Designing a minibinder against Protein Simiate

The target was Protein Simiate from Strongyloididae, possibly a single domain of it.

Target sequence: MVDLRYETVVEKNYQRYEIEGYKDLCYIRHNSGVIVITLNKNHEAMNEEIVKVDWDVNKRGADKIKSNVSGKGKKGARNLFPDTKLCIITTKSDKKYPLKFGMRANCIEVNDRLENDPDLVRKHPENHGYLAIVMPTSDDKRYLPKVFKRE

Starting binder sequence: GLTEEEIEDIKEDIKDNIKYIIQNIINILILMIIIEILKIQIENSGDDDDEENKERLELIDSNQNHIMMFYKIAMYLKSELIKAIKELNQ

Predicted complex (target, then binder):
Amino acid sequence: MVDLRYETVVEKNYQRYEIEGYKDLCYIRHNSGVIVITLNKNHEAMNEEIVKVDWDVNKRGADKIKSNVSGKGKKGARNLFPDTKLCIITTKSDKKYPLKFGMRANCIEVNDRLENDPDLVRKHPENHGYLAIVMPTSDDKRYLPKVFKRE
Amino acid sequence: GLTEEEIEDIKEDIKDNIKYIIQNIINILILMIIIEILKIQIENSGDDDDEENKERLELIDSNQNHIMMFYKIAMYLKSELIKAIKELNQ
């Protein structure tokens, strides 16, 4: 009898991190160095239905560069800093949670499925509901960013 | 032109990108096989297996998304690999 577990394949390819002092997000690092950014499972927004993920700055700037992310005060449209705005999450009770990237990175993609299906952030945060995919911009891209702490 | 150190750095990046592209492709193939096994199990089940089949359908959906995520990473790495090869061929 073969018991094939999907979690083992995923778990072998990534490890979970948080940034000290910024607990809104989880950073899932793939073996290649690529980072999948998710809402932290312990975030207050997880306690009720999420009705909107607002990429606001993305519509004004990000569409031109096809990154779907905001870059305020940055050189190059894809170059992100810790204070760069990621999105605003709105829950059913109309509570708003602004999120920032929390790290230096180049943005590969944001999850455009969340425009039509925002509660995926809560229901499947590490699967269908991820927020963004990024690549660290550190001088040594082969190494773990120094600001990362294991969860 | 590129210095000798810059050439060696680009070659190492190419090596790493090829490695991770291959790993991602292998993981996609494994997940595709798992999905096909789950589909066969659903096809061979009886009506009494409704709870088990619900779980199998959820696993299929979850693994389809993992395939998509591995595919996106591989496409990014492919893009970076192509840039590096063009840089060496100048």
């Amino acid at each position: 009898m073969v018991d094939l577990r999907y979690e083992t394949v995923v778990e072998k390819n990534y490890q979970r991190y948080e940034i000290e002092g910024y607990k809104d997000l989880c950073y899932i690092r793939h073996n290649s160095g690529v980072i999948v950014i998710t809402l932290n499972k312990n975030h207050e927004a997880m306690n009720e239905e999420i009705v909107k993920v607002d990429w606001d700055v993305n519509k004004r700037g990000a569409d031109k560069i096809k990154s779907n992310v905001s870059g305020k005060g940055k050189k190059g449209a894809r170059n992100l800093f810790p204070d760069t705005k990621l999105c605003i999450i709105t829950t059913k009770s109309d509570k708003k949670y602004p999120l920032k990237f929390g790290m230096r990175a180049n943005c590969i993609e944001v999850n455009d499925r969340l425009e039509n299906d925002p509660d995926l952030v809560r229901k499947h945060p590490e699967n269908h509901g991820y927020l963004a995919i990024v690549m660290p911009t550190s001088d040594d891209k082969r190494y773990l960013p120094k600001v990362f702490k294991r969860e | 032109g590129l210095t000798e150190e810059e050439i060696e750095d680009i070659k190492e990046d190419i090596k790493d990108n090829i490695k991770y592209i291959i790993q991602n492709i292998i993981n996609i193939l494994i997940l595709m096989i798992i999905i096909e096994i789950l589909k066969i199990q659903i096809e061979n089940s009886g009506d009494d297996d409704d709870e088990e089949n619900k779980e199998r359908l959820e696993l299929i959906d979850s693994n389809q998304n993992h395939i998509m995520m591995f595919y996106k990473i591989a496409m990014y790495l492919k893009s970076e690999l192509i840039k590096a090869i063009k840089e060496l061929n100048q």

All structures here came from modelling, and every effect on binding was predicted from those models rather than measured.

1. Binder leucine 38 to isoleucine and methionine 69 to tyrosine: the predicted effect on binding was neutral. Position 38 made no steady contact either way. Tyr69, on the second helix, kept methionine's contacts with the target's Val36 and Tyr130 and added hydrogen bonds to the backbone of its Glu126 and Asn127. However, binder Lys72 lost its hydrogen bond to target Tyr130, which may have offset the gain. The starting design remained the baseline.

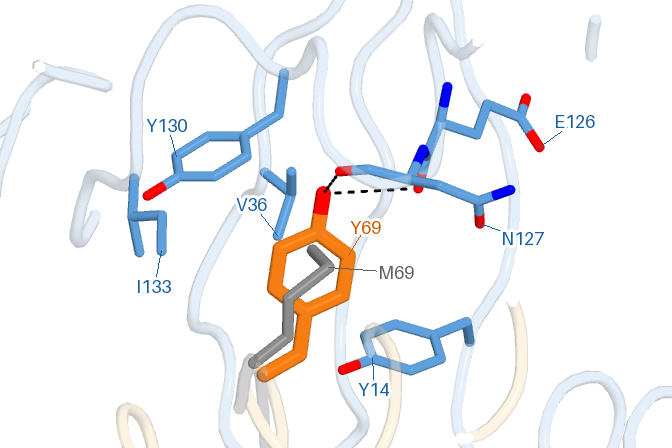
Methionine 69 to tyrosine near target Val36, Glu126, Asn127 and Tyr130, with the old side chain gray, the new one orange and target residues blue. Only one of the repeated predictions is pictured each time, with dashes for its possible hydrogen bonds; some don't hold up in repeat predictions, and the text doesn't count them.

2. Following the replacement of aspartate 13 to threonine, isoleucine 34 to phenylalanine, leucine 38 to isoleucine and isoleucine 73 to threonine, the modelled complex was about equally stable. Thr13 gave up salt bridges to the target's Lys141 and Arg142, while Thr73 left the target's His30 and reached its Ile108. Phe34 and Ile38 both touched target Leu4. The binder also shifted, obscuring the individual effects, and nothing was kept.

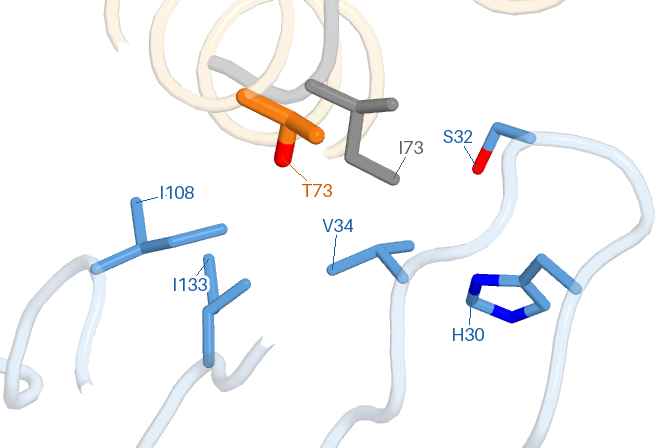
Isoleucine 73 to threonine, with target His30, Val34 and Ile108.

3. With phenylalanine 70 to tryptophan and isoleucine 73 to phenylalanine, predicted binding improved. Trp70 still lay against the target's Val9 and His30, traded its Asn13 for Val10, and hydrogen-bonded to its Tyr14, which phenylalanine's side chain cannot do. Phe73 extended isoleucine's contacts with target His30 and Val34 to include Val36 and Ile133. The larger rings probably filled this mostly hydrophobic surface better. Both entered the baseline.

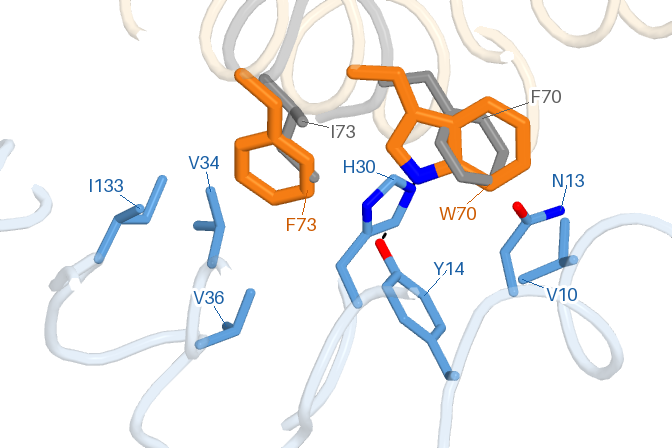
Phenylalanine 70 to tryptophan and isoleucine 73 to phenylalanine, with target Val10, Tyr14, His30, Val34, Val36 and Ile133.

4. The asparagine 27 to glycine variant was compared with the baseline, and its predicted binding was far worse. Asn27, on the first helix, had hydrogen-bonded to the target's Asn13, and without it the binder could not be placed reliably. Glycine removes that bond and also tends to destabilize helices, so either effect could have been responsible. It was discarded.

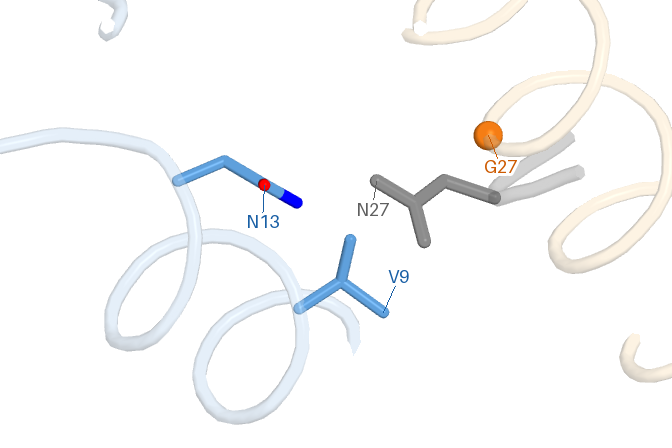
Asparagine 27 to glycine, with target Val9 and Asn13.

5. Introduced into the baseline, aspartate 61 to tyrosine and tyrosine 76 to tryptophan produced a large loss in predicted binding. Asp61 had hydrogen-bonded to the target's His128, and Tyr76 had rested against its Ile108 and Met135. The model gave no dependable arrangement for the variant. Either bulkier ring might have fitted poorly, and neither was kept.

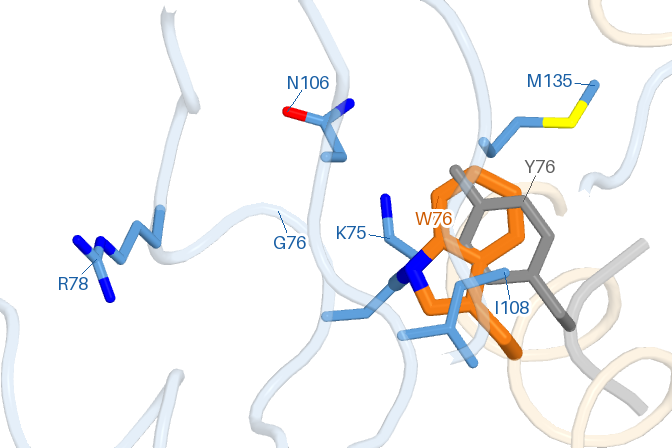
Tyrosine 76 to tryptophan, with target Ile108 and Met135.

6. With aspartate 13 to tyrosine, serine 62 to histidine, asparagine 65 to serine and histidine 66 to aspartate, the modelled association seemed to deteriorate sharply. Ser62, Asn65 and His66 had all hydrogen-bonded to Asn127 in a target loop, and Asp13 had paired with target Arg142. The binder's position became uncertain, plausibly because so much of the polar network changed at once. The baseline stood.

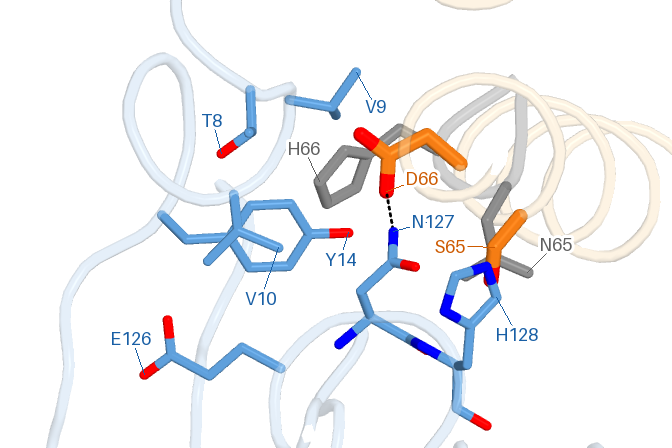
Asparagine 65 to serine and histidine 66 to aspartate, with target Val10, Asn127 and His128.

7. Leucine 77 to phenylalanine: the predicted effect was favorable for binding. Leu77 had only grazed the target's Ser32 and Met135, whereas the ring settled against its Ser32 and Val34. Binder Phe73 lost contact with target Val36, but Asp13 regained a salt bridge to target Lys141. The larger side chain apparently closed a gap that leucine left open, and Phe77 was carried forward.

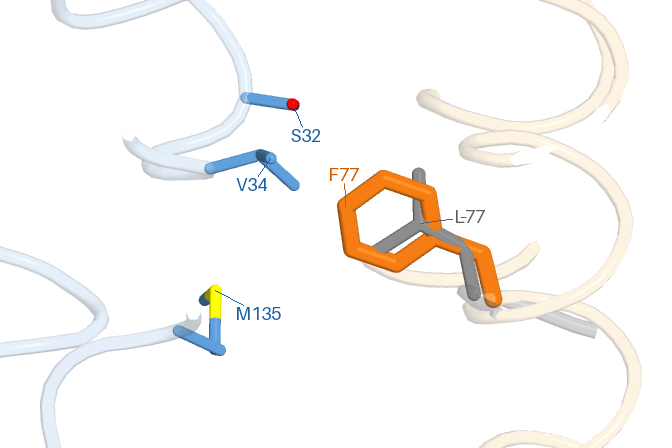
Leucine 77 to phenylalanine, with target Ser32, Val34 and Met135.

8. Following asparagine 17 to tyrosine and isoleucine 37 to glutamate, the complex was predicted to be more stable. Neither original residue, both on the first helix, had a steady contact in the baseline. Tyr17 just brushed the target's Lys141, while Glu37 hydrogen-bonded to its Tyr6. That bond was the more obvious gain, though the replacements were not tested separately. Both joined the baseline.

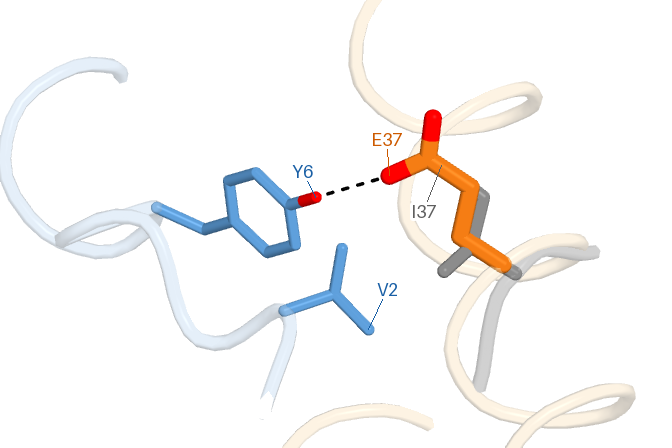
Isoleucine 37 to glutamate, with target Val2 and Tyr6.

9. With histidine 66 to phenylalanine and glutamate 80 to proline, predicted binding weakened greatly. Phe66 touched the target's Val10, Tyr14 and Asn127 but could not keep histidine's hydrogen bond to that asparagine. Position 80 had no steady contact before or after, yet proline lacks a backbone NH and may have disturbed the second helix. The blame could not be divided, and both were dropped.

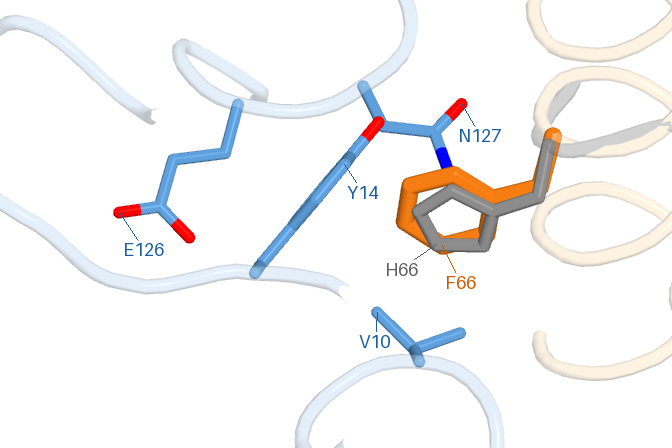
Histidine 66 to phenylalanine, with target Val10, Tyr14 and Asn127.

10. A variant carrying tyrosine 20 to phenylalanine and phenylalanine 77 to leucine was assessed against the baseline, and its computed binding was worse. Phe20 lay against the target's Ser32 just as tyrosine had. Leu77 lost the contact with target Val34 and only skimmed its Ser32 and Met135. This agreed with variant 7, although the missing hydroxyl at position 20 could also have mattered. Neither was kept.

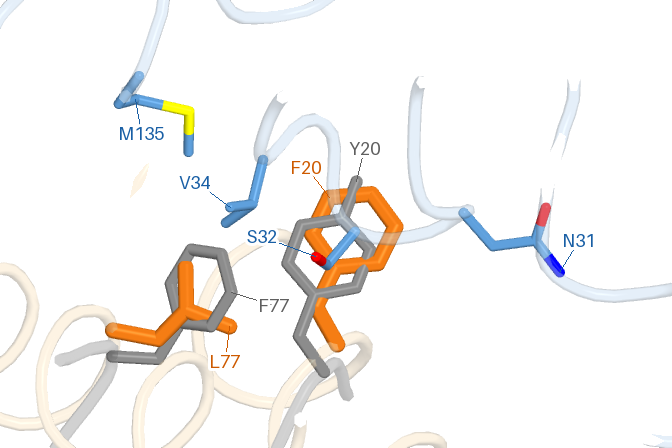
Phenylalanine 77 to leucine and tyrosine 20 to phenylalanine, with target Ser32, Val34 and Met135.

11. Placed in the baseline, tyrosine 20 to phenylalanine and tryptophan 70 to phenylalanine produced a loss in predicted binding. Position 20 again kept its contact with target Ser32. Phe70 touched only the target's Asn13, giving up tryptophan's contacts with its Val10 and Tyr14, including the hydrogen bond. That suggested the indole was useful, with the same caveat about position 20. The baseline was unchanged.

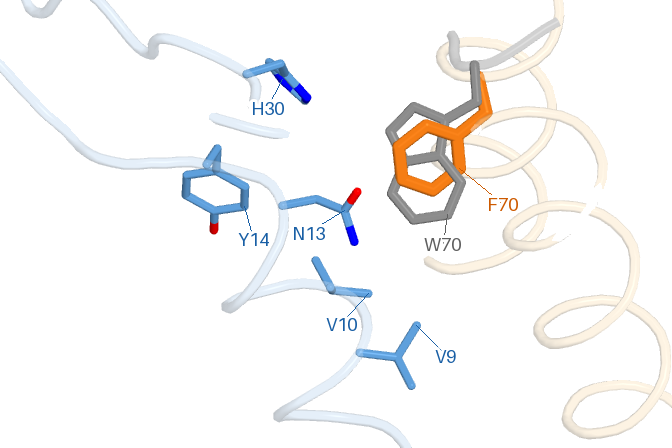
Tryptophan 70 to phenylalanine, with target Val10, Asn13 and Tyr14.

12. With asparagine 24 to leucine, asparagine 27 to glutamine, leucine 59 to tyrosine and asparagine 63 to arginine, the predicted association seemed to deteriorate. Gln27 lost the hydrogen bond to target Asn13 and bonded to the backbone of its Val9 instead. Arg63 formed a salt bridge with target Glu11, Tyr59 moved from the target's Glu7 to its Leu4, and Leu24 scarcely reached its Val10. The whole binder shifted, losing contacts with target Lys141 and Ile133, which may have outweighed the new ones. The set was rejected.

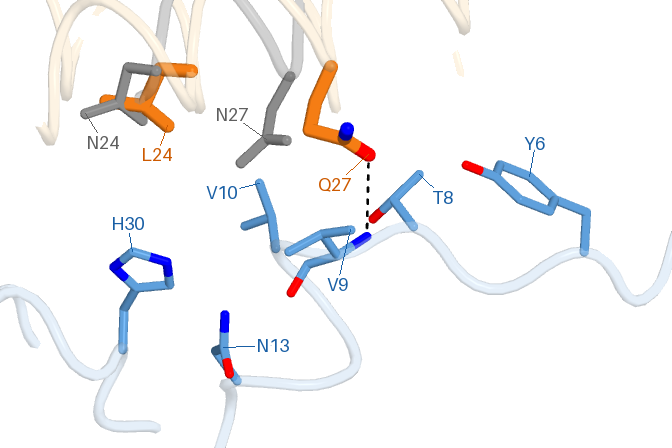
Asparagine 27 to glutamine and asparagine 24 to leucine, with target Val9, Val10, Asn13 and His30.

13. Asparagine 27 to leucine and isoleucine 34 to methionine: the predicted effect was unfavorable for binding. Met34 spread from the target's Tyr6 to its Arg5 and Val9 as well. Leu27 still touched target Asn13 but could not hydrogen-bond to it. Glycine, glutamine and leucine at position 27 had each appeared in a poorer variant, pointing to a need for asparagine's short polar side chain. The baseline was retained.

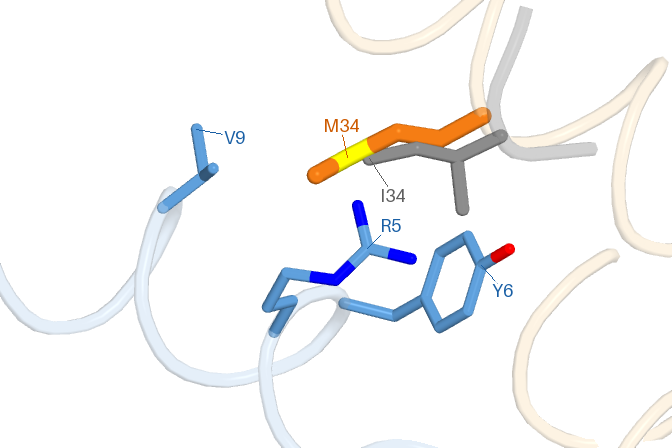
Isoleucine 34 to methionine, with target Arg5, Tyr6 and Val9.

14. Following glutamate 37 to isoleucine, aspartate 61 to histidine, asparagine 65 to serine and histidine 66 to tryptophan, the modelled complex was much less stable. Ile37 exchanged the hydrogen bond to target Tyr6 for contact with its Leu4, and His61 lost the bond to target His128. Ser65 bonded to that histidine, but neither Ser65 nor Trp66 kept a bond to the side chain of target Asn127. Trp66 made broad contacts and bonded to target Tyr6, apparently without compensating. All were discarded.

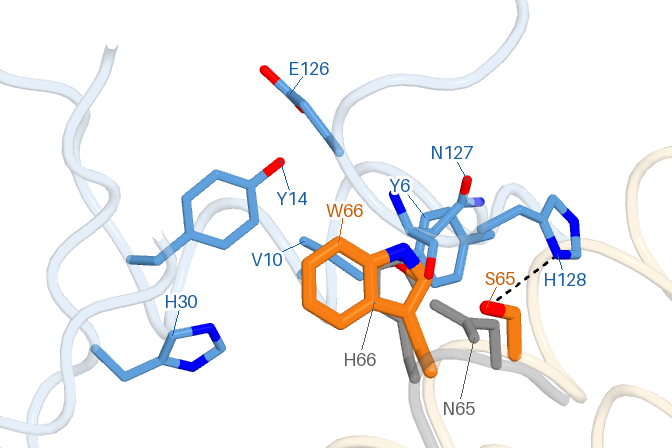
Histidine 66 to tryptophan and asparagine 65 to serine, with target Tyr6, Val10, Tyr14, Asn127 and His128.

15. With asparagine 24 to leucine, glutamate 55 to serine, asparagine 63 to isoleucine and methionine 69 to leucine, predicted binding improved. Leu24 firmed up a marginal contact with the target's His30, Ser55 reached its Met1, and Ile63 lay against its Tyr6. Leu69 kept target Tyr130 and Ile133 but left Val36. Better nonpolar contact may have outweighed the hydrogen bonds that binder Ser62 and His66 lost to target Asn127. No single replacement could be credited, and Leu24 had also been in the poorer variant 12. All four entered the baseline.

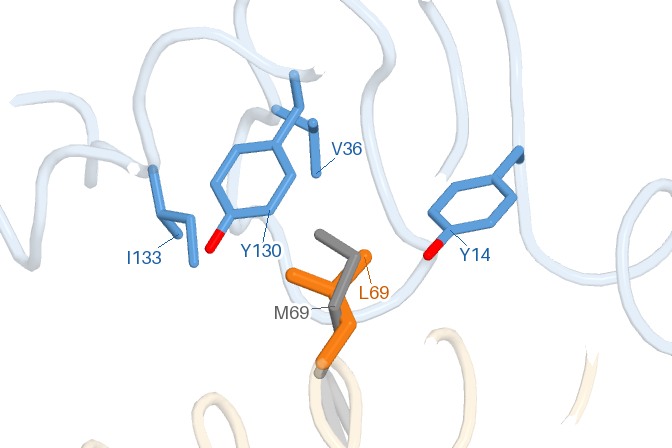
Methionine 69 to leucine, with target Val36, Tyr130 and Ile133.

16. The variant with aspartate 13 to serine and glutamate 37 to lysine was judged about equivalent to the baseline in predicted binding. Ser13 replaced salt bridges to the target's Lys141 and Arg142 with a hydrogen bond to the arginine. Glu37 had by now paired with target Arg5, whereas Lys37 found no steady partner. The contacts did not explain why these losses cost so little. Neither replacement was adopted.

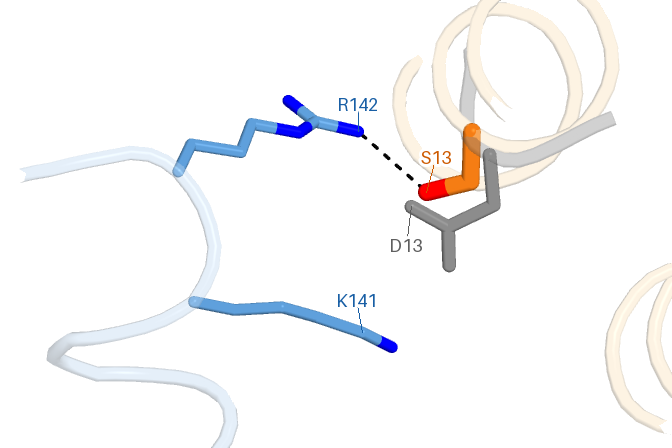
Aspartate 13 to serine, with target Lys141 and Arg142.

17. Added to the baseline, serine 55 to phenylalanine and serine 79 to leucine produced no net change in predicted binding. Phe55 kept the contact with target Met1 and added its Val2, while binder Arg56 lost touch with that methionine. Position 79 made no steady contact in either form. Extra bulk at the target's N-terminus seemed to offer little, and both serines stayed.

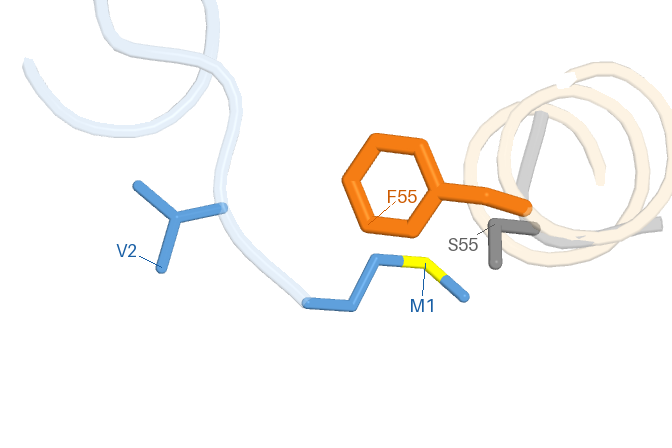
Serine 55 to phenylalanine, with target Met1 and Val2.

18. With glutamate 37 to isoleucine, isoleucine 63 to asparagine, histidine 66 to arginine and leucine 69 to methionine, the computed association appeared to weaken. Ile37 lost the salt bridge to target Arg5. Arg66 bonded to the backbone of target Glu126 but gave up the hydrogen bonds His66 now made to the target's Tyr6 and Tyr14. Asn63 still touched target Tyr6, and Met69 traded the target's Ile133 for its Val36. A looser hold on the target's N-terminal region was a plausible cause, and the baseline stood.

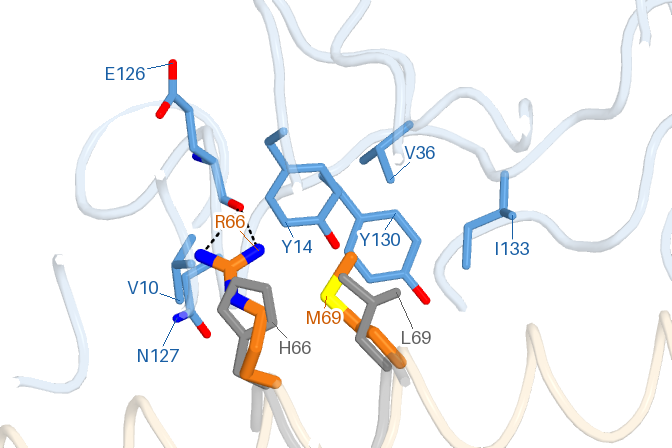
Histidine 66 to arginine and leucine 69 to methionine, with target Val10, Tyr14, Val36, Glu126, Tyr130 and Ile133.

The best design overall was variant 15, which had a confidently modelled interface and far better predicted binding than the start. It carried Tyr17, Leu24, Glu37, Ser55, Ile63, Leu69, Trp70, Phe73 and Phe77 as replacements.

Final binder sequence: GLTEEEIEDIKEDIKDYIKYIIQLIINILILMIIIEELKIQIENSGDDDDEENKSRLELIDSIQNHIMLWYKFAMYFKSELIKAIKELNQ

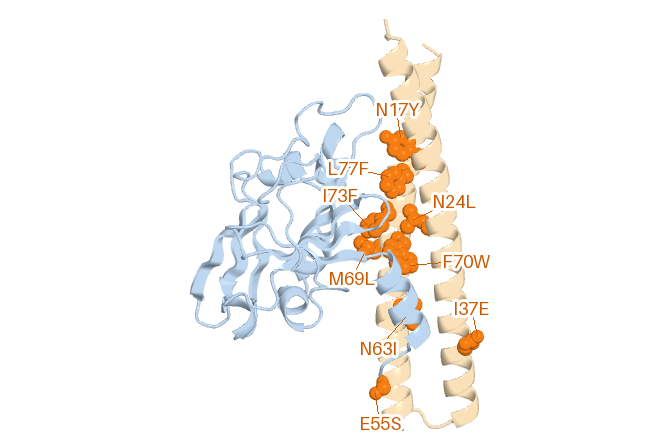
The whole final complex, with the target pale blue, the binder pale orange and side chains that differ from the start as orange spheres.

The predictions favored a hydrophobic, largely aromatic face on the binder's second helix. Trp70 covered the target's Val9 and Val10 and bonded to its Tyr14, Phe73 covered its His30, Val34, Val36 and Ile133, and Phe77 met its Ser32 and Val34. Binder Tyr76 lay against target Ile108 and Met135. Aliphatic residues at binder positions 24, 63 and 69 added to this surface, though they were favored only as part of a group.

Around that core, the models preferred specific polar side chains: Asn27 for the target's Asn13, Asp61 and Asn65 for its Asn127 and His128 loop, and His66 for its Tyr6 and Tyr14. Every variant that replaced one of these fared worse, although only position 27 was changed alone. The salt bridges from binder Asp13 and Glu37 looked more dispensable.

The predictions argued against glycine or proline in the helices, smaller side chains at positions 70 and 77, and bulky replacements at positions 61 and 66, mostly on the evidence of combined changes. Added contacts often brought no predicted gain when existing hydrogen bonds were lost or the binder shifted.